# Mutating a nanobody against a bacterial SH3 domain-containing protein

The target is an SH3 domain-containing protein from Bacillaceae.

Target sequence: MIQDKQCNMFKVMKQHKSSYPNPIQLSKNQAVIAGEKYSGNESWERWVYCFTLDKKLEGWVPEQIIKKVGKEALIIEDYIAKELNVEVGERIIKRKELNGWLWVKNVETEEEGWVPQENVKPIAVEE

Starting nanobody, numbered sequentially like the target: QVQLVESGGGSVQAGGSLRLSCAASGYTSNIPFMGWFRQAPGKEREGVAALSTRLGNTYYADSVKGRFTVSLDNAKNTVYLQMNSLKPEDTALYYCAASRPGPSPGIGASYYRYWGQGTQVTVSA

Co-folded model of the target and the binder:
């Protein structure tokens, strides 16, 4: 855990809650139905609205993990749209960042999930 | 711009039924989810039900499964919440909400950008 001194630690500044079960979950090499690409003029570029083939799950998926192979769209790495519930003041470790969202691990609970980058601030290492 | 107007609230005895309506207007065609939330006095706002506008999939809080049904009338741009077998603990201000048209990996309350003003539901013992 020594590698994370470069501002991978964050503090939650605004609560984030997800009450929604059943986020879209995709496995590497899974085929999806790739629908519309987000076309707004905001910082949310590079999201594609996808459906599982059985149409039971849907959601925005980062374009970076979708590979077009002919007429098919395949997922190139495991992805789950699970958001992490966090309270103001909690400490989290950033694992990755995609398109305005951070995949984080809560230091105390060890749970992982997505939180909006705007809800958190990097913190300096303390004693 | 999306505007949401709830109606259909009121008072009912335990065991009764109510149907809430949420009329949506403005630019609604690319909103992937609409939902119902509620807030009782002294409690936090909680999700009740939601519906995918594209696939029609529905989602419910455990406390209302089997009693509440969410549905959409595309012709009227209206989302309904049919509430059956009402209990006193269902008493709350009920809000209609619509998701942002922008992306999010999940579908939580922070995903819902547009909110109505709420309609009161009161269930007496």
């Amino acid at each position: 855990m020594i590698q994370d001194k470069q501002c991978n630690m964050f503090k939650v500044m605004k609560q984030h809650k997800s009450s929604y079960p059943n986020p879209i979950q995709l496995s590497k090499n899974q085929a999806v139905i790739a629908g519309e690409k987000y076309s707004g003029n905001e910082s949310w570029e590079r999201w594609v609205y996808c459906f599982t083939l059985d149409k039971k799950l849907e959601g925005w998926v980062p374009e970076q993990i979708i590979k077009k192979v002919g007429k098919e769209a395949l997922i190139i790495e495991d992805y789950i749209a699970k958001e992490l519930n966090v309270e103001v003041g909690e400490r989290i470790i950033k694992r990755k960042e995609l398109n305005g969202w951070l995949w984080v691990k809560n230091v105390e609970t060890e749970e992982e999930g997505w939180v909006p980058q705007e809800n958190v601030k990097p913190i300096a290492v303390e004693e | 711009q999306v505007q949401l107007v709830e109606s259909g609230g009121g008072s009912v005895q335990a065991g009764g039924s109510l149907r809430l309506s949420c009329a949506a207007s403005g630019y609604t065609s690319n909103i992937p989810f609409m939902g119902w939330f509620r807030q009782a006095p002294g409690k936090e706002r909680e999700g009740v039900a939601a519906l995918s506008t594209r696939l029609g999939n529905t989602y419910y809080a455990d406390s209302v499964k089997g009693r509440f049904t969410v549905s959409l009338d595309n012709a009227k741009n209206t989302v309904y919440l049919q509430m059956n077998s009402l209990k006193p603990e269902d008493t709350a201000l009920y809000y209609c909400a619509a998701s942002r048209p922008g992306p999010s990996p999940g579908i939580g309350a922070s995903y819902y950008r547009y909110w109505g003003q709420g309609t009161q539901v009161t269930v007496s013992a």

All structures and outcomes here are computed, and none has been confirmed by experiment.

## CDR3 and its neighboring loops

Imagine the binder carrying Arg100Trp and Pro105Tyr. In CDR3, Arg100 rests on target Trp44, while Pro105 nestles among target Trp47, Ala81, Trp101 and Trp114. How would predicted affinity compare with the starting baseline?

Result: Predicted affinity is lower, and the variant finds no reliable placement. A pocket that fits proline may be too small for tyrosine, though either mutation could be responsible.

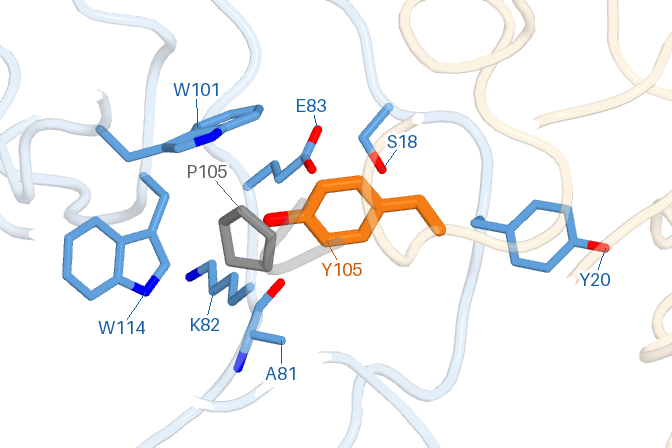
Pro105Tyr overlaid on the baseline pose near target Ala81, Glu83, Trp101 and Trp114, with the old side chain gray, the new one orange and target residues blue. Here and below, any dashes link polar atoms that lie close in one sampled model; the description keeps to bonds found in a majority of the models.

How do Phe33Tyr and Gly106Arg rate? Phe33 in CDR1 lies against target Glu58, and the backbone of Gly106 in CDR3 hydrogen-bonds to target Glu83.

Result: Most likely harmful, according to the prediction. The binding geometry becomes uncertain. Arginine might complement a glutamate, but this turn may need glycine's flexibility, or the hydroxyl at 33 may fit poorly.

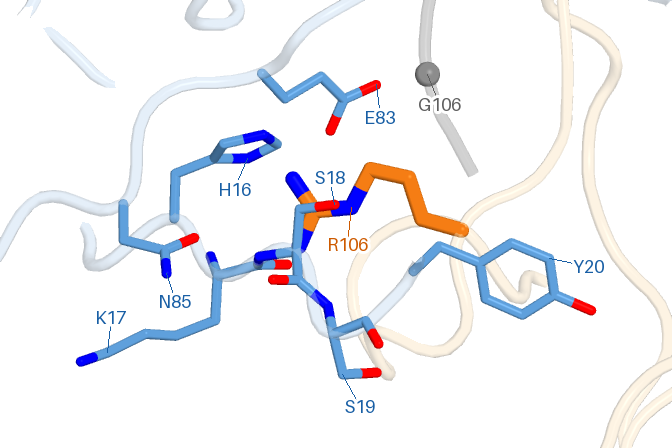
Gly106Arg overlaid on the baseline pose near target Ser18, Tyr20 and Glu83.

Assume Ser52Leu and Gly102Lys are introduced. Ser52 in CDR2 hydrogen-bonds to target Glu58, as the Gly102 backbone does to target Trp60. Is binding predicted to drop?

Result: Yes, it is predicted to drop, leaving no dependable pose. Leucine cannot replace serine's hydrogen bond, and a long, charged lysine may suit the aromatic surface badly.

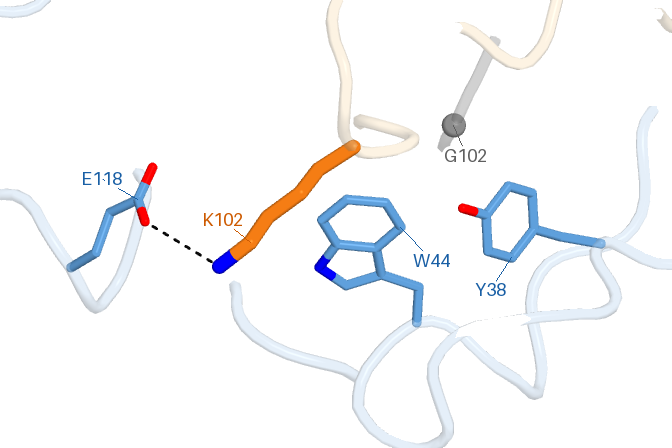
Gly102Lys with target Tyr38, Trp44 and Glu118.

## The rim of the interface

A colleague expects Arg54Gly with Ser110Glu to weaken predicted binding. Arg54 in CDR2 forms a salt bridge with target Glu36 and leans on target Tyr49, while Ser110 in CDR3 grazes target His16 and Lys17. Is the colleague right?

Result: No, predicted binding is comparable, and the baseline stays. Gly54 and Glu110 make only glancing contacts, but the pose shifts. Binder Pro32 reaches target Trp60 and the binder's Leu55 backbone bonds to target Glu58, perhaps offsetting the lost salt bridge and other contacts.

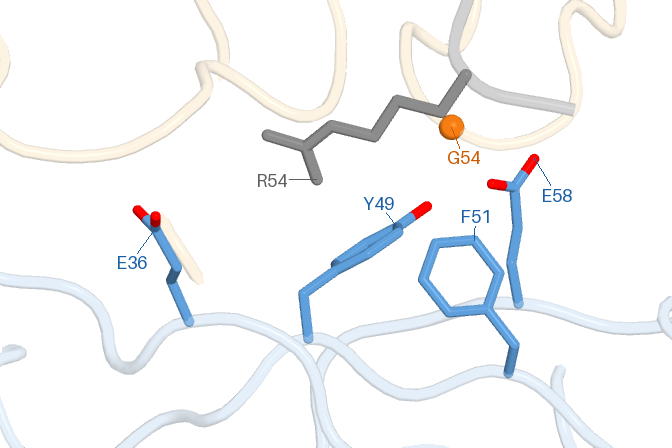
Arg54Gly with target Glu36, Tyr49, Phe51 and Glu58.

Is a variant with Phe33Tyr and Gly108Ala predicted to bind more or less tightly? Phe33 touches target Glu58, and Gly108 in CDR3 skims the target loop from Lys17 to Tyr20.

Result: Less tightly, in the prediction, with no settled pose. Both variants containing Tyr33 fare poorly, which casts suspicion on its added hydroxyl, though it is never tested alone.

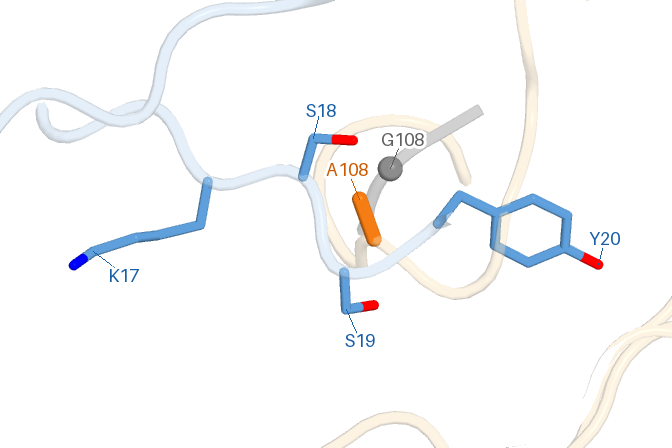
Gly108Ala overlaid on the baseline pose beside target Lys17, Ser18, Ser19 and Tyr20.

## Contacts across the target's strands and loops

Keep, cut or indifferent: Pro32Tyr with Arg113Glu? Pro32 in CDR1 sits on target Tyr49, and Arg113 in CDR3 has no lasting contact.

Result: Keep. Predicted binding improves, and this becomes the baseline. Tyr32 spans target Tyr49 and Trp60, while Glu113 brushes target Tyr38 and Asn41. The pose shifts, trading some contacts for hydrogen bonds from binder Asn30, Asn57 and Tyr59 to target Ser39, Glu58 and Tyr20, respectively. The larger ring plausibly covers more aromatic surface, but either mutation may drive the gain.

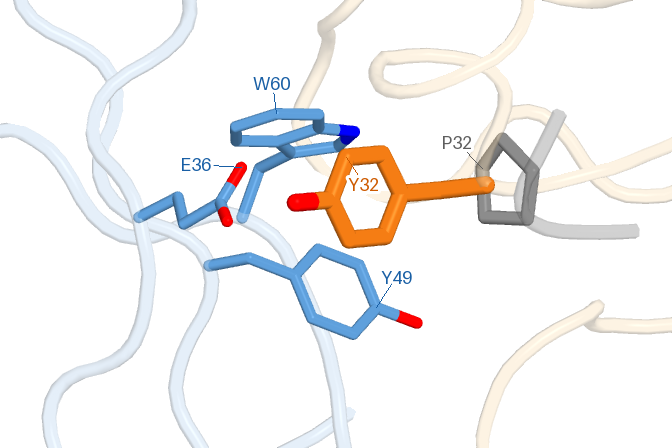
Pro32Tyr with target Glu36, Tyr49 and Trp60.

Picture the new baseline with Leu55Phe and Tyr111Met. Leu55 in CDR2 presses on target Phe51 and Glu58, and Tyr111 in CDR3 on target Glu83 and Trp101. What happens to computed affinity?

Result: Predicted affinity is far lower. Phe55 touches target Phe51 and Lys55 but loses Glu58, and Met111 retains only target Trp101. A rigid ring may fit worse than leucine, and methionine offers the acidic Glu83 no polar partner.

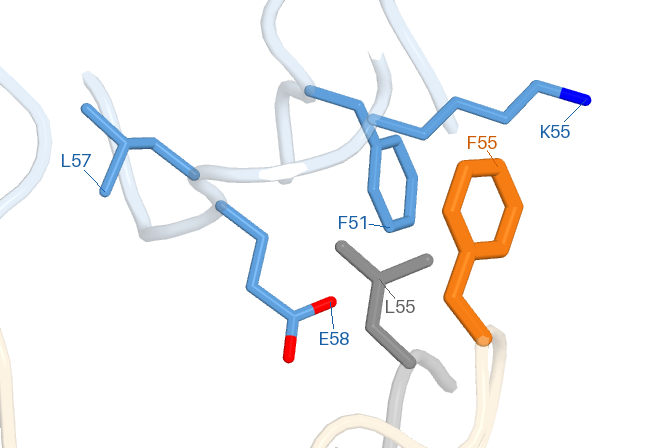
Leu55Phe with target Phe51, Lys55, Leu57 and Glu58.

How would you rate Arg100Val with Ser104Thr? Arg100 now contacts target Trp44 and forms a salt bridge with target Glu118. Ser104 in CDR3 lies against target Tyr20, Ala81 and Glu83, bonding to the last through its backbone.

Result: Probably harmful to modelled binding. Thr104 preserves serine's contacts, but Val100 loses both of arginine's, and binder Asn30 releases target Ser39. The short, uncharged valine is the likelier cause.

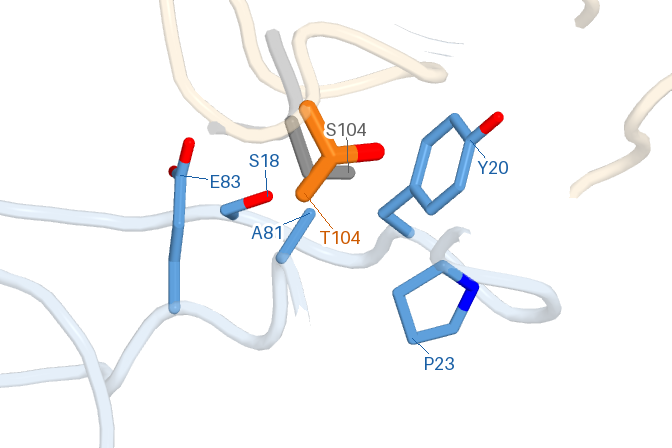
Ser104Thr with target Tyr20, Ala81 and Glu83.

Suppose CDR1 receives Asn30Ser and Tyr32Pro. Asn30 hydrogen-bonds to target Ser39, and Tyr32 covers target Tyr49 and Trp60. Does modelled binding fall?

Result: Yes, it is predicted to fall sharply, and no convincing pose emerges. Restoring proline removes the broad ring, and serine may be too short for asparagine's bond.

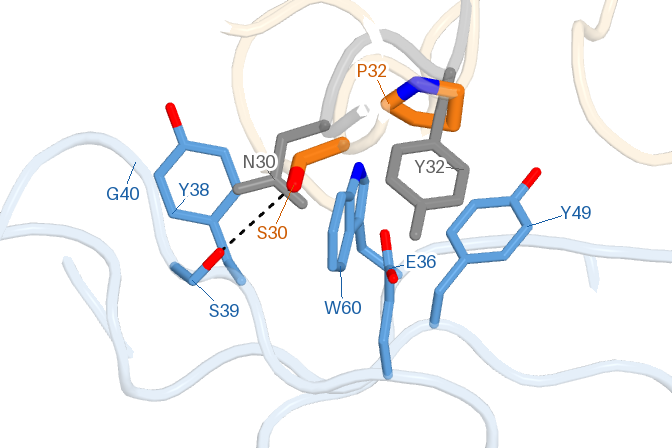
Asn30Ser and Tyr32Pro with target Glu36, Ser39, Tyr49 and Trp60.

Is a colleague right to think that Tyr32Asp with Tyr59Ala is predicted to bind more poorly? Tyr32 meets target Tyr49 and Trp60, while Tyr59 in CDR2 rests on target Tyr20 and Pro21 and hydrogen-bonds to Tyr20.

Result: Yes, predicted binding is much weaker, and the placement is unreliable. Two aromatic contacts go at once, and aspartate may also be repelled by nearby target Glu36.

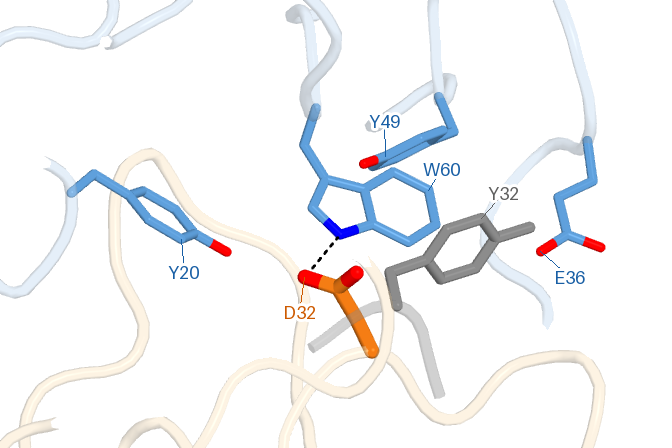
Tyr32Asp with target Glu36, Tyr49 and Trp60.

## Around the tryptophan cluster

Is a variant with Arg54Gly and Gly102Ala predicted to bind less or more tightly? In this baseline, Arg54 leans on target Phe51 without its original salt bridge, and Gly102 only grazes target Trp47, Trp60 and Trp101.

Result: More tightly, by prediction, and both mutations join the baseline. Ala102 sets its methyl against target Trp101. Gly54 makes little contact, but neighboring Leu55 gains target Lys55 and Leu57, plus a backbone bond to target Glu58. That bond also accompanied the earlier Gly54, suggesting that glycine lets CDR2 settle closer, while alanine may fill a small gap.

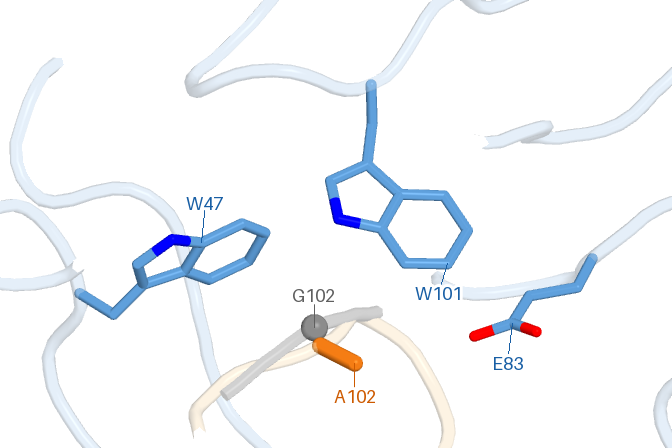
Gly102Ala with target Trp47, Glu83 and Trp101.

What is the call on Gly108Glu with Tyr111Lys: keep, cut or indifferent? Gly108 now has no stable contact, while Tyr111 lies against target Glu83 and Trp101 and hydrogen-bonds to Glu83.

Result: Keep, since computed binding improves, and this is the new baseline. Lys111 forms a salt bridge with target Glu83, and Glu108 lightly touches target Lys17, Ser18 and Ser19. Both charges suit their surroundings, so either may contribute. Together with the methionine variant, this suggests that position 111 benefits from a polar partner for Glu83.

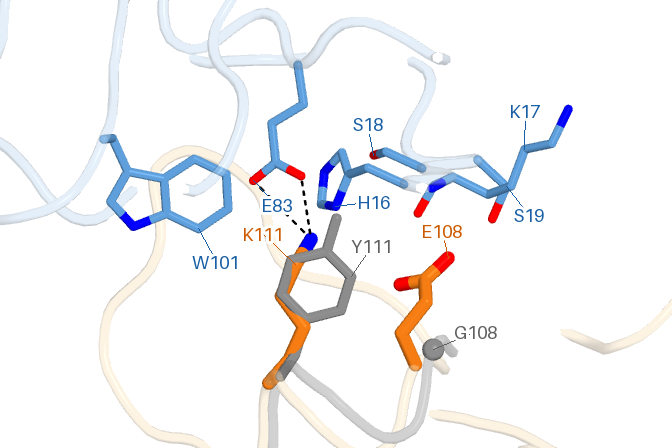
Tyr111Lys and Gly108Glu with target Lys17, Ser18, Glu83 and Trp101.

Imagine adding Pro101Leu and Tyr114Gln to CDR3. Pro101 now fills the pocket that binder Pro103 originally held, among target Tyr38, Trp44, Trp47 and Trp60. Tyr114 just reaches target Tyr38 and Gly40. How would expected affinity compare?

Result: Predicted affinity is much lower, with no trustworthy pose. Losing proline is the likelier cause, since its compact ring fits against aromatic faces and stiffens the loop.

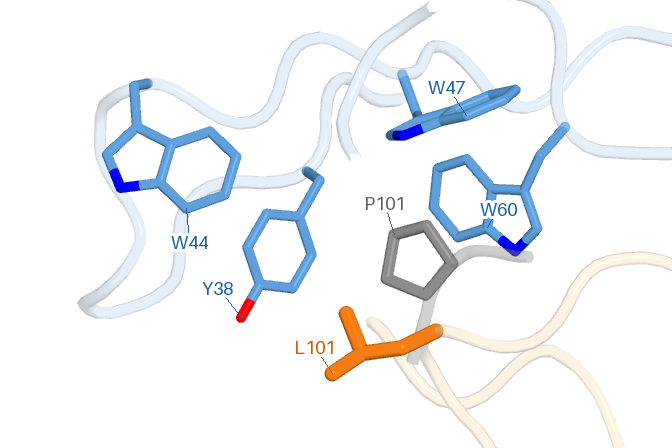
Pro101Leu with target Tyr38, Trp44, Trp47 and Trp60.

How do Ser99Gln and Ser110Glu rate? Both sit in CDR3, where Ser99 brushes target Tyr38 and Ser110 makes no persistent contact.

Result: Most likely neutral in the prediction, so neither is carried forward. Gln99 still only brushes target Tyr38, and Glu110 grazes target His16. Both seem too peripheral to matter much, although binder Glu108 gains contact with target Lys17.

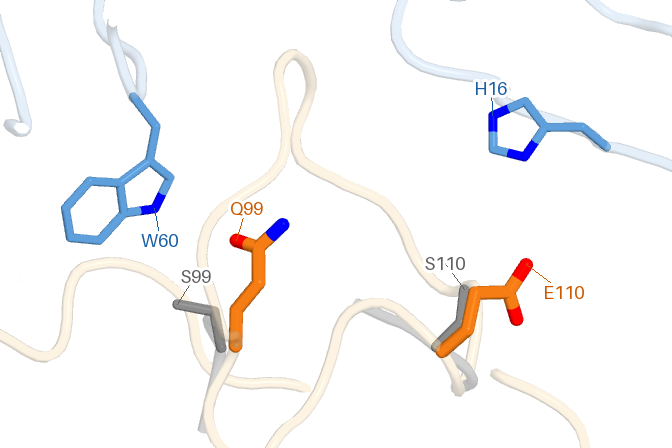
Ser99Gln and Ser110Glu with target His16 and Trp60.

Assume Ala102Gly and Pro105Leu are made. Ala102 touches target Trp101, and Pro105 now rests on target Tyr20. Does computed binding drop?

Result: Yes, it is predicted to drop. Leu105 still meets target Tyr20, but Gly102 only skims the tryptophans, and several hydrogen bonds rearrange. This fits a useful role for alanine's methyl, though losing proline's rigidity could also matter.

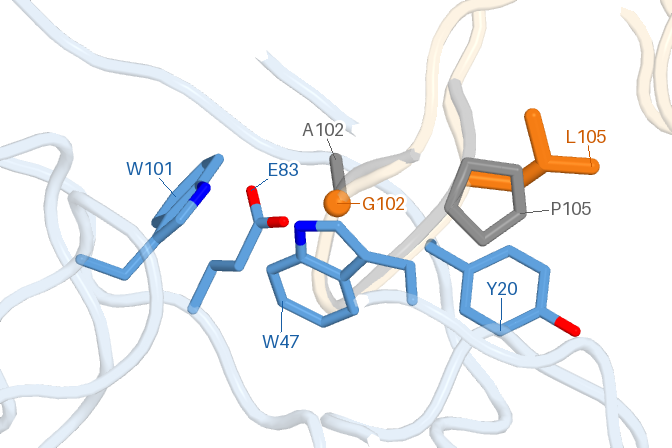
Ala102Gly and Pro105Leu with target Tyr20, Trp47, Glu83 and Trp101.

## What the target wants

The best design carries Pro32Tyr, Arg54Gly, Gly102Ala, Gly108Glu, Tyr111Lys and Arg113Glu. It is predicted to bind far better than the starting nanobody, with a confidently modelled interface.

Final sequence: QVQLVESGGGSVQAGGSLRLSCAASGYTSNIYFMGWFRQAPGKEREGVAALSTGLGNTYYADSVKGRFTVSLDNAKNTVYLQMNSLKPEDTALYYCAASRPAPSPGIEASKYEYWGQGTQVTVSA

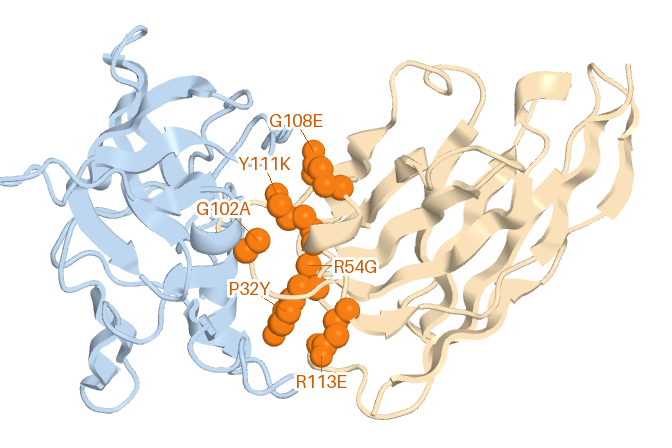
The final complex, with the target pale blue, the binder pale orange and side chains that differ from the start as orange spheres.

The predictions favor compact CDR3 residues against the target's aromatic cluster. Binder Pro101 sits among Tyr38, Trp44, Trp47 and Trp60, Ala102 against Trp101, and Pro103 among Trp47, Trp101 and Trp114. Flanking surfaces suit larger side chains: tyrosine at 32 for target Tyr49, Phe51 and Trp60, tyrosine at 59 for target Tyr20 and Pro21, and leucine at 55, beside a flexible Gly54, for target Phe51 and Leu57.

The target's polar groups favor matching partners from the binder: Lys111 and the Ser104 backbone for Glu83, Ser52 and Asn57 for Glu58, Asn30 for Ser39, and Glu113 for Tyr38 and Asn41. Arginine at 100 supplies the length to reach target Trp44.

The predictions argue against bulky replacements in the Pro101 to Gly106 stretch, removing the tyrosines at 32 and 59, adding a hydroxyl to Phe33, and leaving target Glu58 or Glu83 without polar partners. Because mutations come in pairs, each single-position preference remains an inference.